User: The target is a lipid/polyisoprenoid-binding YceI-like domain-containing protein from unclassified Gilvibacter.
Target sequence: MSVFAQIEHELSFTIKNFGVNVDGSFGASKVMGTLDLNNPQQTKLEATVDVKTIDTGNSTRDEHLKEAEYFDAVNFPEIRFRSIALAVVGLNNYQLSGILTIKGSSQEVAIPLELETDGSQYLKGELSINRLDFGVGGRSLILSKTVVISLRLEVPKS
Starting nanobody, numbered straight along its chain: QVQLVESGGGLVQAGGSLRLSCAASGRTSSINFTAWFRQAPGKEREFVAAVFWDGTIFYADSVKGRFTISRDNAKNTVFLQMNSLKPEDTAVYYCAADLSGRGPHYLDPELYWGQGTQVTVSS

Backbone model:
């Protein structure tokens, strides 16, 4: 029996700049919907991330990332995800497909997820995206185009 | 404006060393950082190392521990000491400078480029 809930989650990202990994997160994000591994076909998830809460560990970089050439936080204050399907692709392995919207640009993504059990059940995975597909900054010889997003979703107890 | 001239390239056997120089002229007091890039045949230009006006240094993972960037402000020259060279280090090496005057975390600066110097590492 699937229950609509706020889903506990962890979300972070990594990008290379000057050849060094820069880790980042957002201070405010929300995941809502139904996530029931006994009925994965009934999965409906929506996520929002508040762009102005970006934290890469440096305030100058964080302000630059909110400007028009990057996230343009004034005009596009949220990053959004809306699920299409949660498919079973193997033992303890799932694929979450959905629409990711950044800076008004929408792309279909497929997120491989692995079920982990540590007191509770979690779906954990990584998604690589190309920031240029969303118009987040331009081509650069210093800032990588590839952003690796890490996520962990707690499966609600029924 | 700034002009950059690379020198010190050449042919060397694997395991060997080379020292590249990047001599700057013109508005050199405005340089925020100087960096080395390289471009192998058929590949995109990639970052190698950078040194900022305040001494902050960055290296690409592929060269850490083998390459050392340094600066001689009296001669407006930046060096790249390349040790333990591998055939995959073969490339044209370019010097580049940023004159924006912004801190080390400013993203995607516009760069002034030198003409490049060839480094060839034979197996």
């Amino acid at each position: 029996m699937s229950v609509f809930a706020q889903i506990e989650h962890e979300l972070s990202f990594t990008i290379k700049n000057f050849g060094v990994n820069v880790d980042g997160s957002f201070g405010a994000s929300k995941v809502m919907g139904t996530l029931d591994l006994n009925n994965p076909q009934q999965t409906k998830l929506e996520a929002t991330v508040d762009v102005k809460t970006i934290d890469t560990g440096n305030s100058t970089r964080d302000e630059h990332l909110k400007e028009a050439e990057y996230f343009d936080a004034v005009n596009f204050p949220e990053i959004r995800f809306r699920s299409i399907a949660l498919a079973v692709v193997g033992l303890n392995n799932y694929q979450l497909s959905g629409i990711l919207t950044i800076k008004g640009s929408s792309q279909e993504v497929a997120i491989p997820l692995e079920l982990e059990t540590d007191g509770s059940q979690y779906l954990k995975g990584e998604l690589s995206i190309n920031r240029l597909d969303f118009g987040v900054g331009g081509r650069s010889l210093i800032l990588s185009k590839t952003v690796v997003i890490s996520l962990r979703l707690e499966v609600p107890k029924s | 404006q700034v002009q950059l001239v690379e020198s010190g390239g050449g042919l060397v056997q694997a395991g060997g060393s080379l020292r590249l120089s990047c001599a700057a002229s013109g508005r050199t007091s405005s340089i925020n950082f100087t960096a080395w890039f390289r471009q192998a045949p058929g590949k995109e230009r990639e970052f190698v190392a950078a040194v900022f006006w305040d001494g902050t240094i960055f290296y690409a993972d592929s060269v850490k521990g083998r390459f050392t960037i340094s600066r001689d402000n009296a001669k407006n020259t930046v060096f790249l000491q390349m040790n333990s060279l591998k055939p995959e280090d073969t490339a044209v090496y370019y010097c580049a400078a940023d004159l924006s005057g912004r801190g080390p975390h400013y993203l995607d600066p516009e760069l002034y480029w030198g003409q490049g110097t060839q480094v060839t590492v034979s197996s």
The complexes are models and the binding effects are predictions scored from them; nothing here is measured. First, how is predicted binding affected by Y106->I, in CDR3?

Advisor: Positively: the variant is predicted to bind better, so it becomes the parent. Y106 packs on the target's H64. I106 packs on the target's F18 instead, and its backbone hydrogen-bonds to N17. Nearby, binder R102 gains a hydrogen bond to H64, while L107 and D108 lose theirs to H64 and S140. A likely reason is that a compact, greasy side chain suits F18.

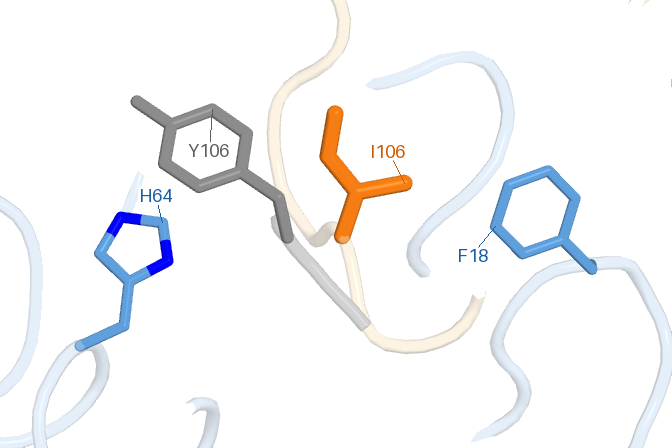
Close-up of Y106->I near the target's F18 and H64, with the old side chain in gray, the new one in orange and the target's residues in blue. These views use one predicted model apiece and draw its polar contacts as dashes; the text follows the consensus of the predictions, so the two can differ.

User: Does P104->D/H105->L/D108->L, all in CDR3, weaken or strengthen the predicted grip?

Advisor: It weakens it, so the parent stays. H105 holds the target's N58 and R61 by packing and hydrogen bonds; L105 packs on R61, L65, Y70 and L143 instead. D104's backbone bonds to N17, where P104 only brushed F18. L108 removes an acid that sat near the target's E69, but makes only slight contact with R139. The binder also shifts, and I106 loses both N17 and F18. That loss may outweigh the new contacts, though the three replacements can't be separated here.

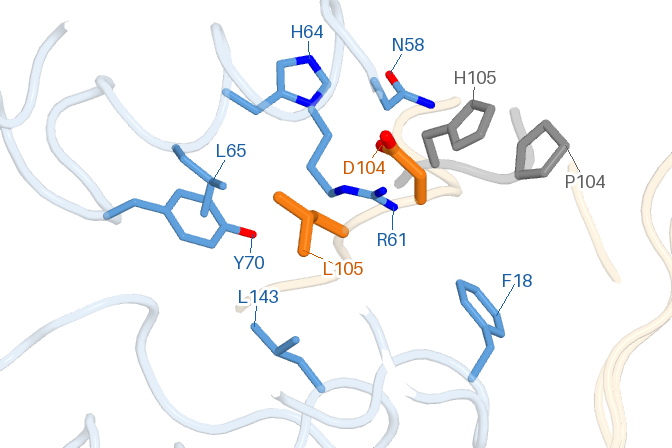
Close-up of H105->L and P104->D, with the old binder laid onto the new pose, near the target's F18, N58, R61, H64, L65, Y70 and L143.

User: What happens to predicted binding with F33->Y in CDR1 and F58->L/Y59->D in CDR2?

Advisor: It gets much weaker, and the parent is kept. In the parent, F33 packs on the target's F18, F58 on F18 and V20, and Y59 lightly touches the same strand region. For the variant, the model finds no placement it can trust, so there are no new contacts to read. One plausible factor is that D59 puts a charge beside a greasy patch, but the replacements came together.

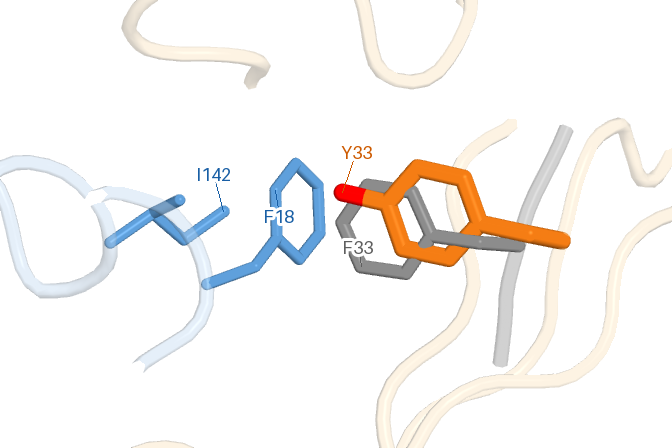
Close-up of F33->Y near the target's F18 and I142.

User: Determine whether predicted binding rises after F52->I in CDR2 with H105->N in CDR3.

Advisor: No, it falls a long way, and the parent remains. I52 still packs on the target's F18, as F52 does. N105 keeps the hydrogen bond and packing with R61 but loses N58. I106 also gives up N17 and F18, while R102 gains a salt bridge with E67 and L107 a backbone hydrogen bond to Y70. Both new side chains are smaller and lack a ring, which probably leaves less surface to pack; which one matters more is unclear.

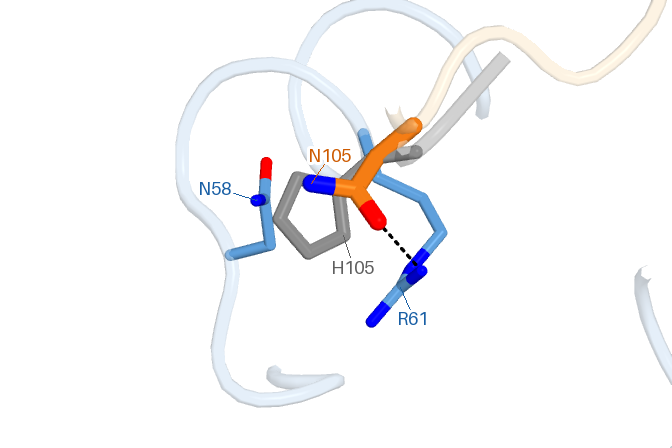
Close-up of H105->N near the target's N58 and R61.

User: Would F33->Q/P109->I be a step backward for this binder?

Advisor: Yes, predicted binding worsens sharply, so the parent is unchanged. F33 sits on the target's F18 and P109, in CDR3, on I142. With both replaced, no reliable pose emerges. Glutamine is polar and has no ring, so it is probably a poor partner for F18. Isoleucine is greasy like the I142 it would face, so its share of the loss is harder to judge.

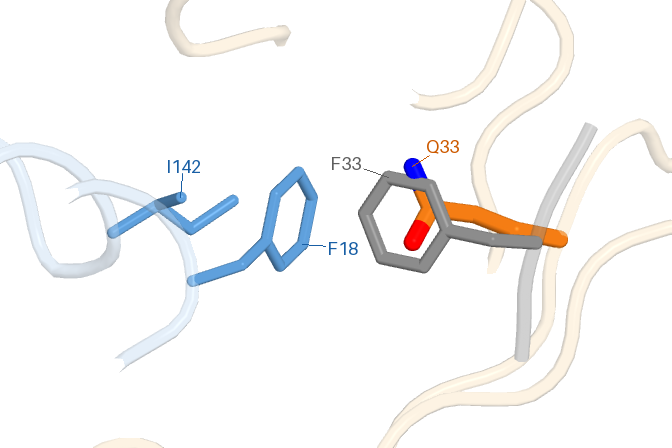
Close-up of F33->Q near the target's F18 and I142.

User: Does R102->K/H105->L/P109->K, all in CDR3, affect how the binder is predicted to bind?

Advisor: It seems to: predicted binding improves, and this variant becomes the parent. L105 now packs on the target's R61, H64, L65, Y70 and L143. K109 trades P109's packing on I142 for a salt bridge with E69, and K102 reaches H64 through its backbone. The pose shifts: P104 gains N17 and R61, I106 swaps N17 and F18 for a backbone bond to S140, and D61 loses its salt bridge with K16. Placing a positive charge opposite E69 probably helps, though no single replacement can be credited.

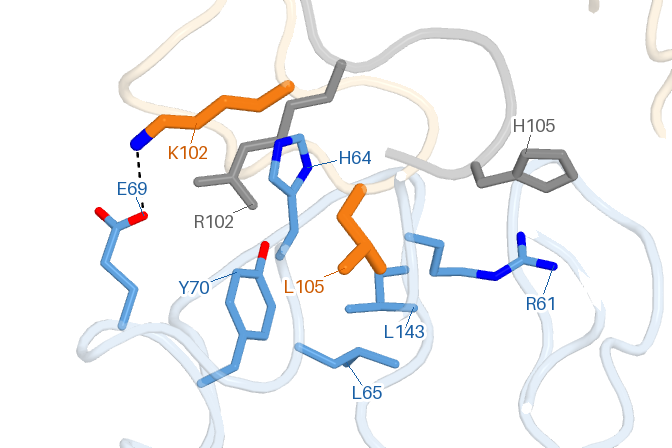
Close-up of H105->L and R102->K, with the old binder laid onto the new pose, near the target's R61, H64, L65, E69, Y70 and L143.

User: How is predicted binding affected by G101->K/K102->G/E110->Y, again in CDR3?

Advisor: Negatively, and by a large margin; the parent stands. K101 finds no steady partner on the target. G102 loses the backbone bond to H64 and merely grazes T60. Y110 removes an acid that sat near the target's E69, yet hardly touches that residue. Framework F47 also loses its packing on G19. These losses look small beside the predicted drop, so the contacts don't fully explain it.

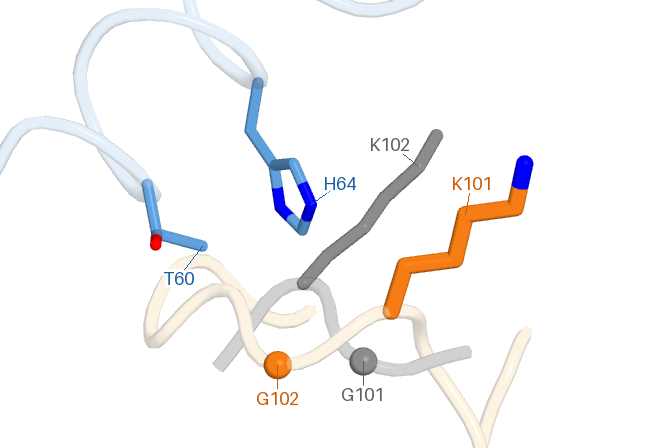
Close-up of K102->G and G101->K, with the old binder laid onto the new pose, near the target's T60 and H64.

User: Does F58->Y in CDR2 with D98->A/E110->D in CDR3 weaken or strengthen the predicted grip?

Advisor: It strengthens it, and the variant becomes the parent. Y58 packs on the target's F18 and V20, where F58 currently holds only F18. Residue 98 has no steady target contact before or after. D110 is still acidic but no longer sits close to E69. Elsewhere, P104 adds packing on T60 and H64 but loses its backbone bond to N17, and L105 gains a backbone bond to H64. Tyrosine keeps the ring that suits F18, which may be part of the gain.

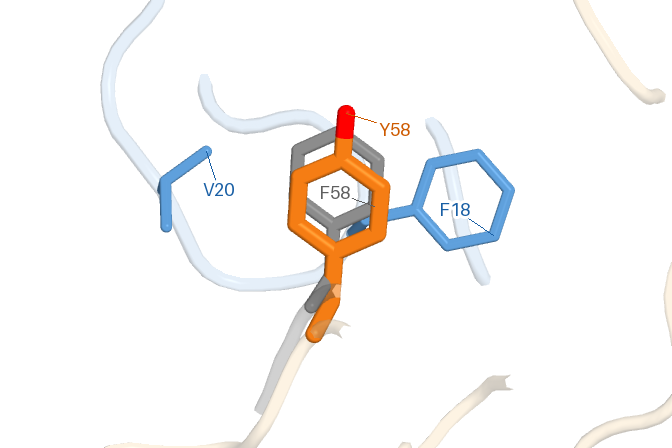
Close-up of F58->Y near the target's F18 and V20.

User: What happens to predicted binding with K102->R/L105->F/K109->P?

Advisor: It gets far weaker, so the parent is retained. R102 packs on the target's H64 and forms a salt bridge with E67. But F105 lands on N58 and R61, away from the H64, L65, Y70 and L143 that L105 holds. P109 returns to I142 and gives up the salt bridge with E69. The pose shifts, and P104 loses T60, R61 and H64, although I106 regains N17 and F18. Losing the lysine's charge opposite E69 probably costs something, but the changes are tangled together.

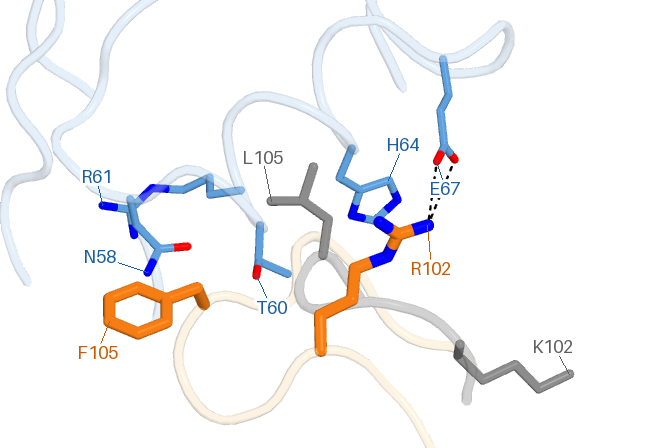
Close-up of L105->F and K102->R, with the old binder laid onto the new pose, near the target's N58, T60, R61, H64 and E67.

User: Determine whether predicted binding rises after P104->Y/L105->F/L107->A.

Advisor: No, it falls, and the parent stays. Y104 keeps P104's packing on the target's T60, R61 and H64 and adds hydrogen bonds to R61 and H64. F105 keeps all of L105's contacts and adds N17. A107, however, only skims E69, R139 and S140, where L107 packs on E69, Y70, G137 and G138. K109 also loses its salt bridge with E69, and I106 its packing on I142. Alanine is probably too small to fill leucine's place.

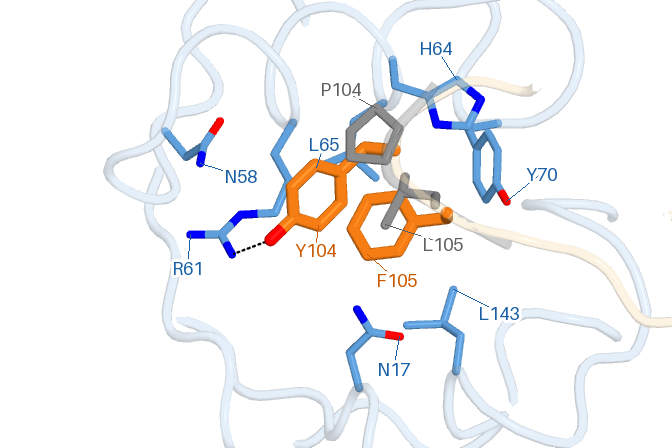
Close-up of L105->F and P104->Y near the target's N17, N58, R61, H64, L65, Y70 and L143.

User: Would F33->L in CDR1 with F52->Y in CDR2 be a step backward?

Advisor: Yes, predicted binding worsens greatly, and the parent is unchanged. F33 packs on the target's F18 and I142; L33 keeps only F18. F52 packs on F18, while Y52 scarcely meets it. Leucine has no ring, and tyrosine's added hydroxyl may sit poorly in such a greasy spot. The two can't be told apart from this variant.

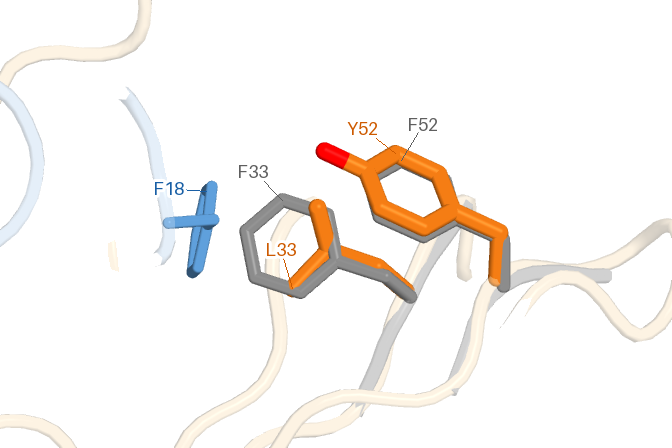
Close-up of F33->L and F52->Y, with the old binder laid onto the new pose, near the target's F18.

User: Does L105->F/K109->P, leaving K102 alone, affect how the binder is predicted to bind?

Advisor: It seems to: predicted binding weakens severely, and the parent remains. F105 again settles on the target's N58 and R61, and P109 exchanges the E69 salt bridge for packing on I142. The pose shifts, P104 loses T60, R61 and H64, and L107 moves onto R61, H64 and L65. R102 is therefore not needed for this kind of loss. Since F105 kept L105's contacts when K109 was present, K109->P is the likelier culprit, though not a proven one.

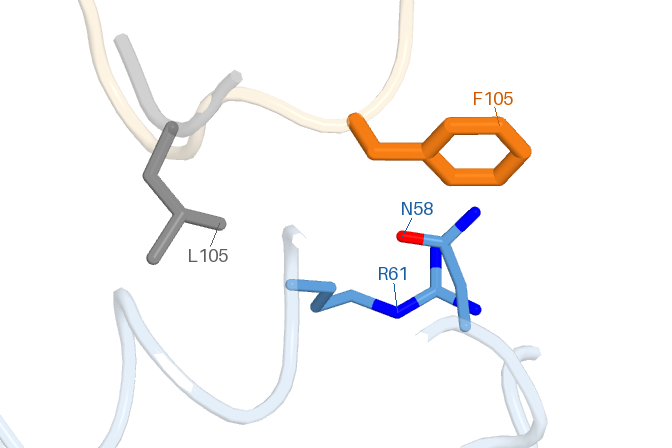
Close-up of L105->F, with the old binder laid onto the new pose, near the target's N58 and R61.

User: How is predicted binding affected by Y58->L in CDR2 with G103->P in CDR3?

Advisor: Negatively, and heavily; the parent is kept. L58 still packs on the target's F18 but loses V20. P103 packs on H64, which G103 only brushed. The contacts change little, so they don't account for the size of the drop. Losing the ring at 58 may contribute, as may proline's stiffness in the loop.

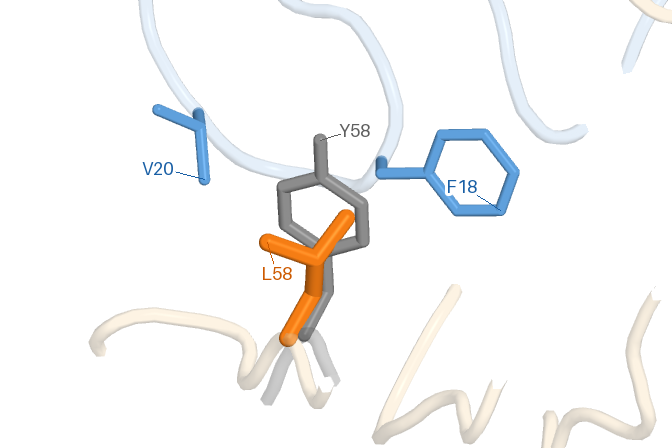
Close-up of Y58->L near the target's F18 and V20.

User: Does L107->D/D108->M weaken or strengthen the predicted grip?

Advisor: It weakens it drastically, so the parent stays. L107 packs on the target's E69, Y70, G137 and G138; D107 instead puts a negative charge near E69, which should repel it. D108 pairs backbone to backbone with R139, packs on R139 and S140, and uses its side chain to hydrogen-bond to L141's backbone. M108 has only packing on L141. A regained salt bridge between binder D61 and K16 doesn't make up for this.

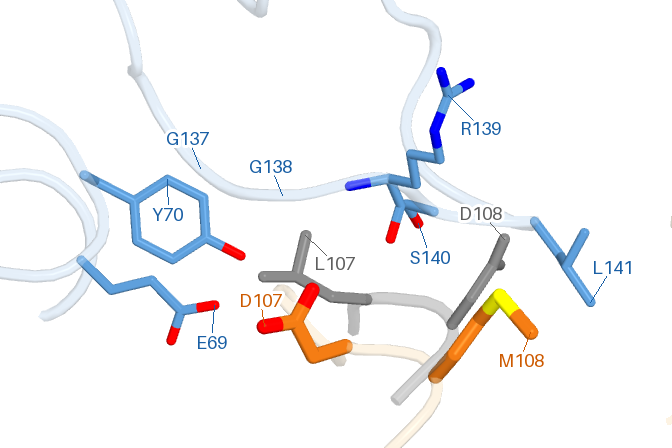
Close-up of L107->D and D108->M near the target's E69, Y70, G137, G138, R139, S140 and L141.

User: What happens to predicted binding with L105->T/L107->E/D108->Y?

Advisor: It becomes much weaker, and the parent holds. The model gives no dependable pose, so only the parent's contacts can be discussed: L105 across R61, H64, L65, Y70 and L143, L107 beside E69, and D108 at R139 to L141. E107 would bring another acid near the target's E69, a plausible source of trouble, but three contact residues changed at once.

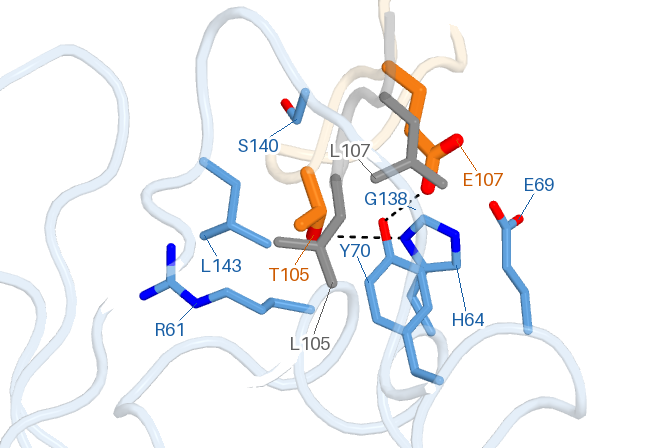
Close-up of L105->T and L107->E near the target's R61, H64, E69, Y70, G138, S140 and L143.

User: Determine whether predicted binding rises after D108->L alone.

Advisor: No, it falls far, and the parent is unchanged. L108 keeps the backbone pairing with the target's R139 and packs on L141, but loses the packing on R139 and S140 and the side-chain hydrogen bond to L141's backbone. With nothing else replaced, the loss belongs to this position. Leucine's side chain cannot hydrogen-bond, which is probably the key difference.

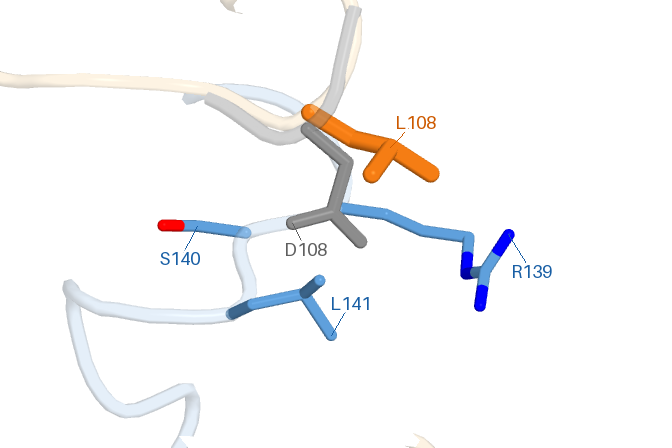
Close-up of D108->L near the target's R139, S140 and L141.

User: Would P104->D/L105->F be a step backward?

Advisor: No, a step forward: predicted binding improves, and this variant becomes the parent. D104 forms a salt bridge with the target's R61, and its backbone bonds to N17; P104's packing on T60 and H64 goes. F105 packs on I15, N17, V22, R61, L65 and L143, a greasier set than L105 had, and its backbone bonds to Y70. G101 gains a backbone bond to H64. Opposite charges at 104 and a larger ring at 105 probably both suit their surroundings, but the pair isn't separated.

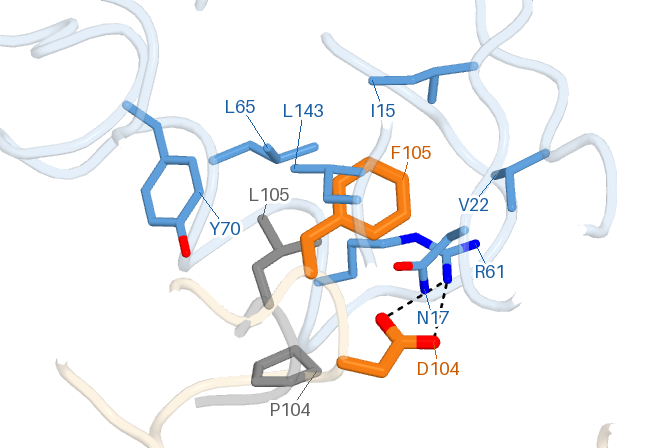
Close-up of L105->F and P104->D near the target's I15, N17, V22, R61, L65, Y70 and L143.

User: Which design is best overall?

Advisor: This last one, predicted to bind far better than the starting nanobody.
Best design: QVQLVESGGGLVQAGGSLRLSCAASGRTSSINFTAWFRQAPGKEREFVAAVFWDGTIYYADSVKGRFTISRDNAKNTVFLQMNSLKPEDTAVYYCAAALSGKGDFILDKDLYWGQGTQVTVSS

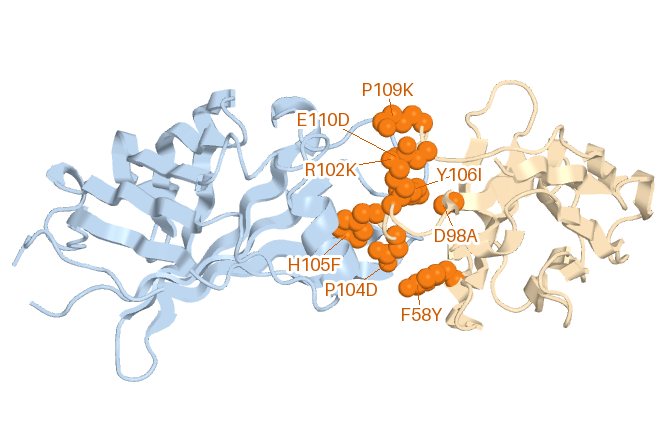
The whole final complex, with the target in pale blue, the binder in pale orange and the side chains that differ from the start as orange spheres.

User: What does this target want from a binder?

Advisor: The predictions favor a greasy, aromatic surface around the target's F18. Binder F33, F52 and residue 58 supply it. Every replacement tried at 33 or 52 came with a large predicted loss, always alongside another change. At 58, tyrosine appears in an improved variant, while both leucine variants fall.

In CDR3, position 105 favors a large greasy side chain reaching L65 and L143. Phenylalanine does this in the best design, but fares badly in both variants that also carry K109->P. Isoleucine at 106 is the clearest gain, since it was tested alone. Leucine at 107 looks worth keeping: alanine, aspartate and glutamate all accompany losses, and an acid there faces E69.

Charge matters by place. Lysine at 109 suits E69, and aspartate at 104 can pair with R61, though its one clear success came together with F105. Aspartate at 108 is the firmest lesson: leucine alone there costs a great deal, so keep a side chain that can hydrogen-bond to L141's backbone.

What to avoid, then, is polar or ringless side chains against F18, acids beside E69, and greasy replacements for D108. Changes at G101 and G103 also accompany large losses, but their own share is unknown.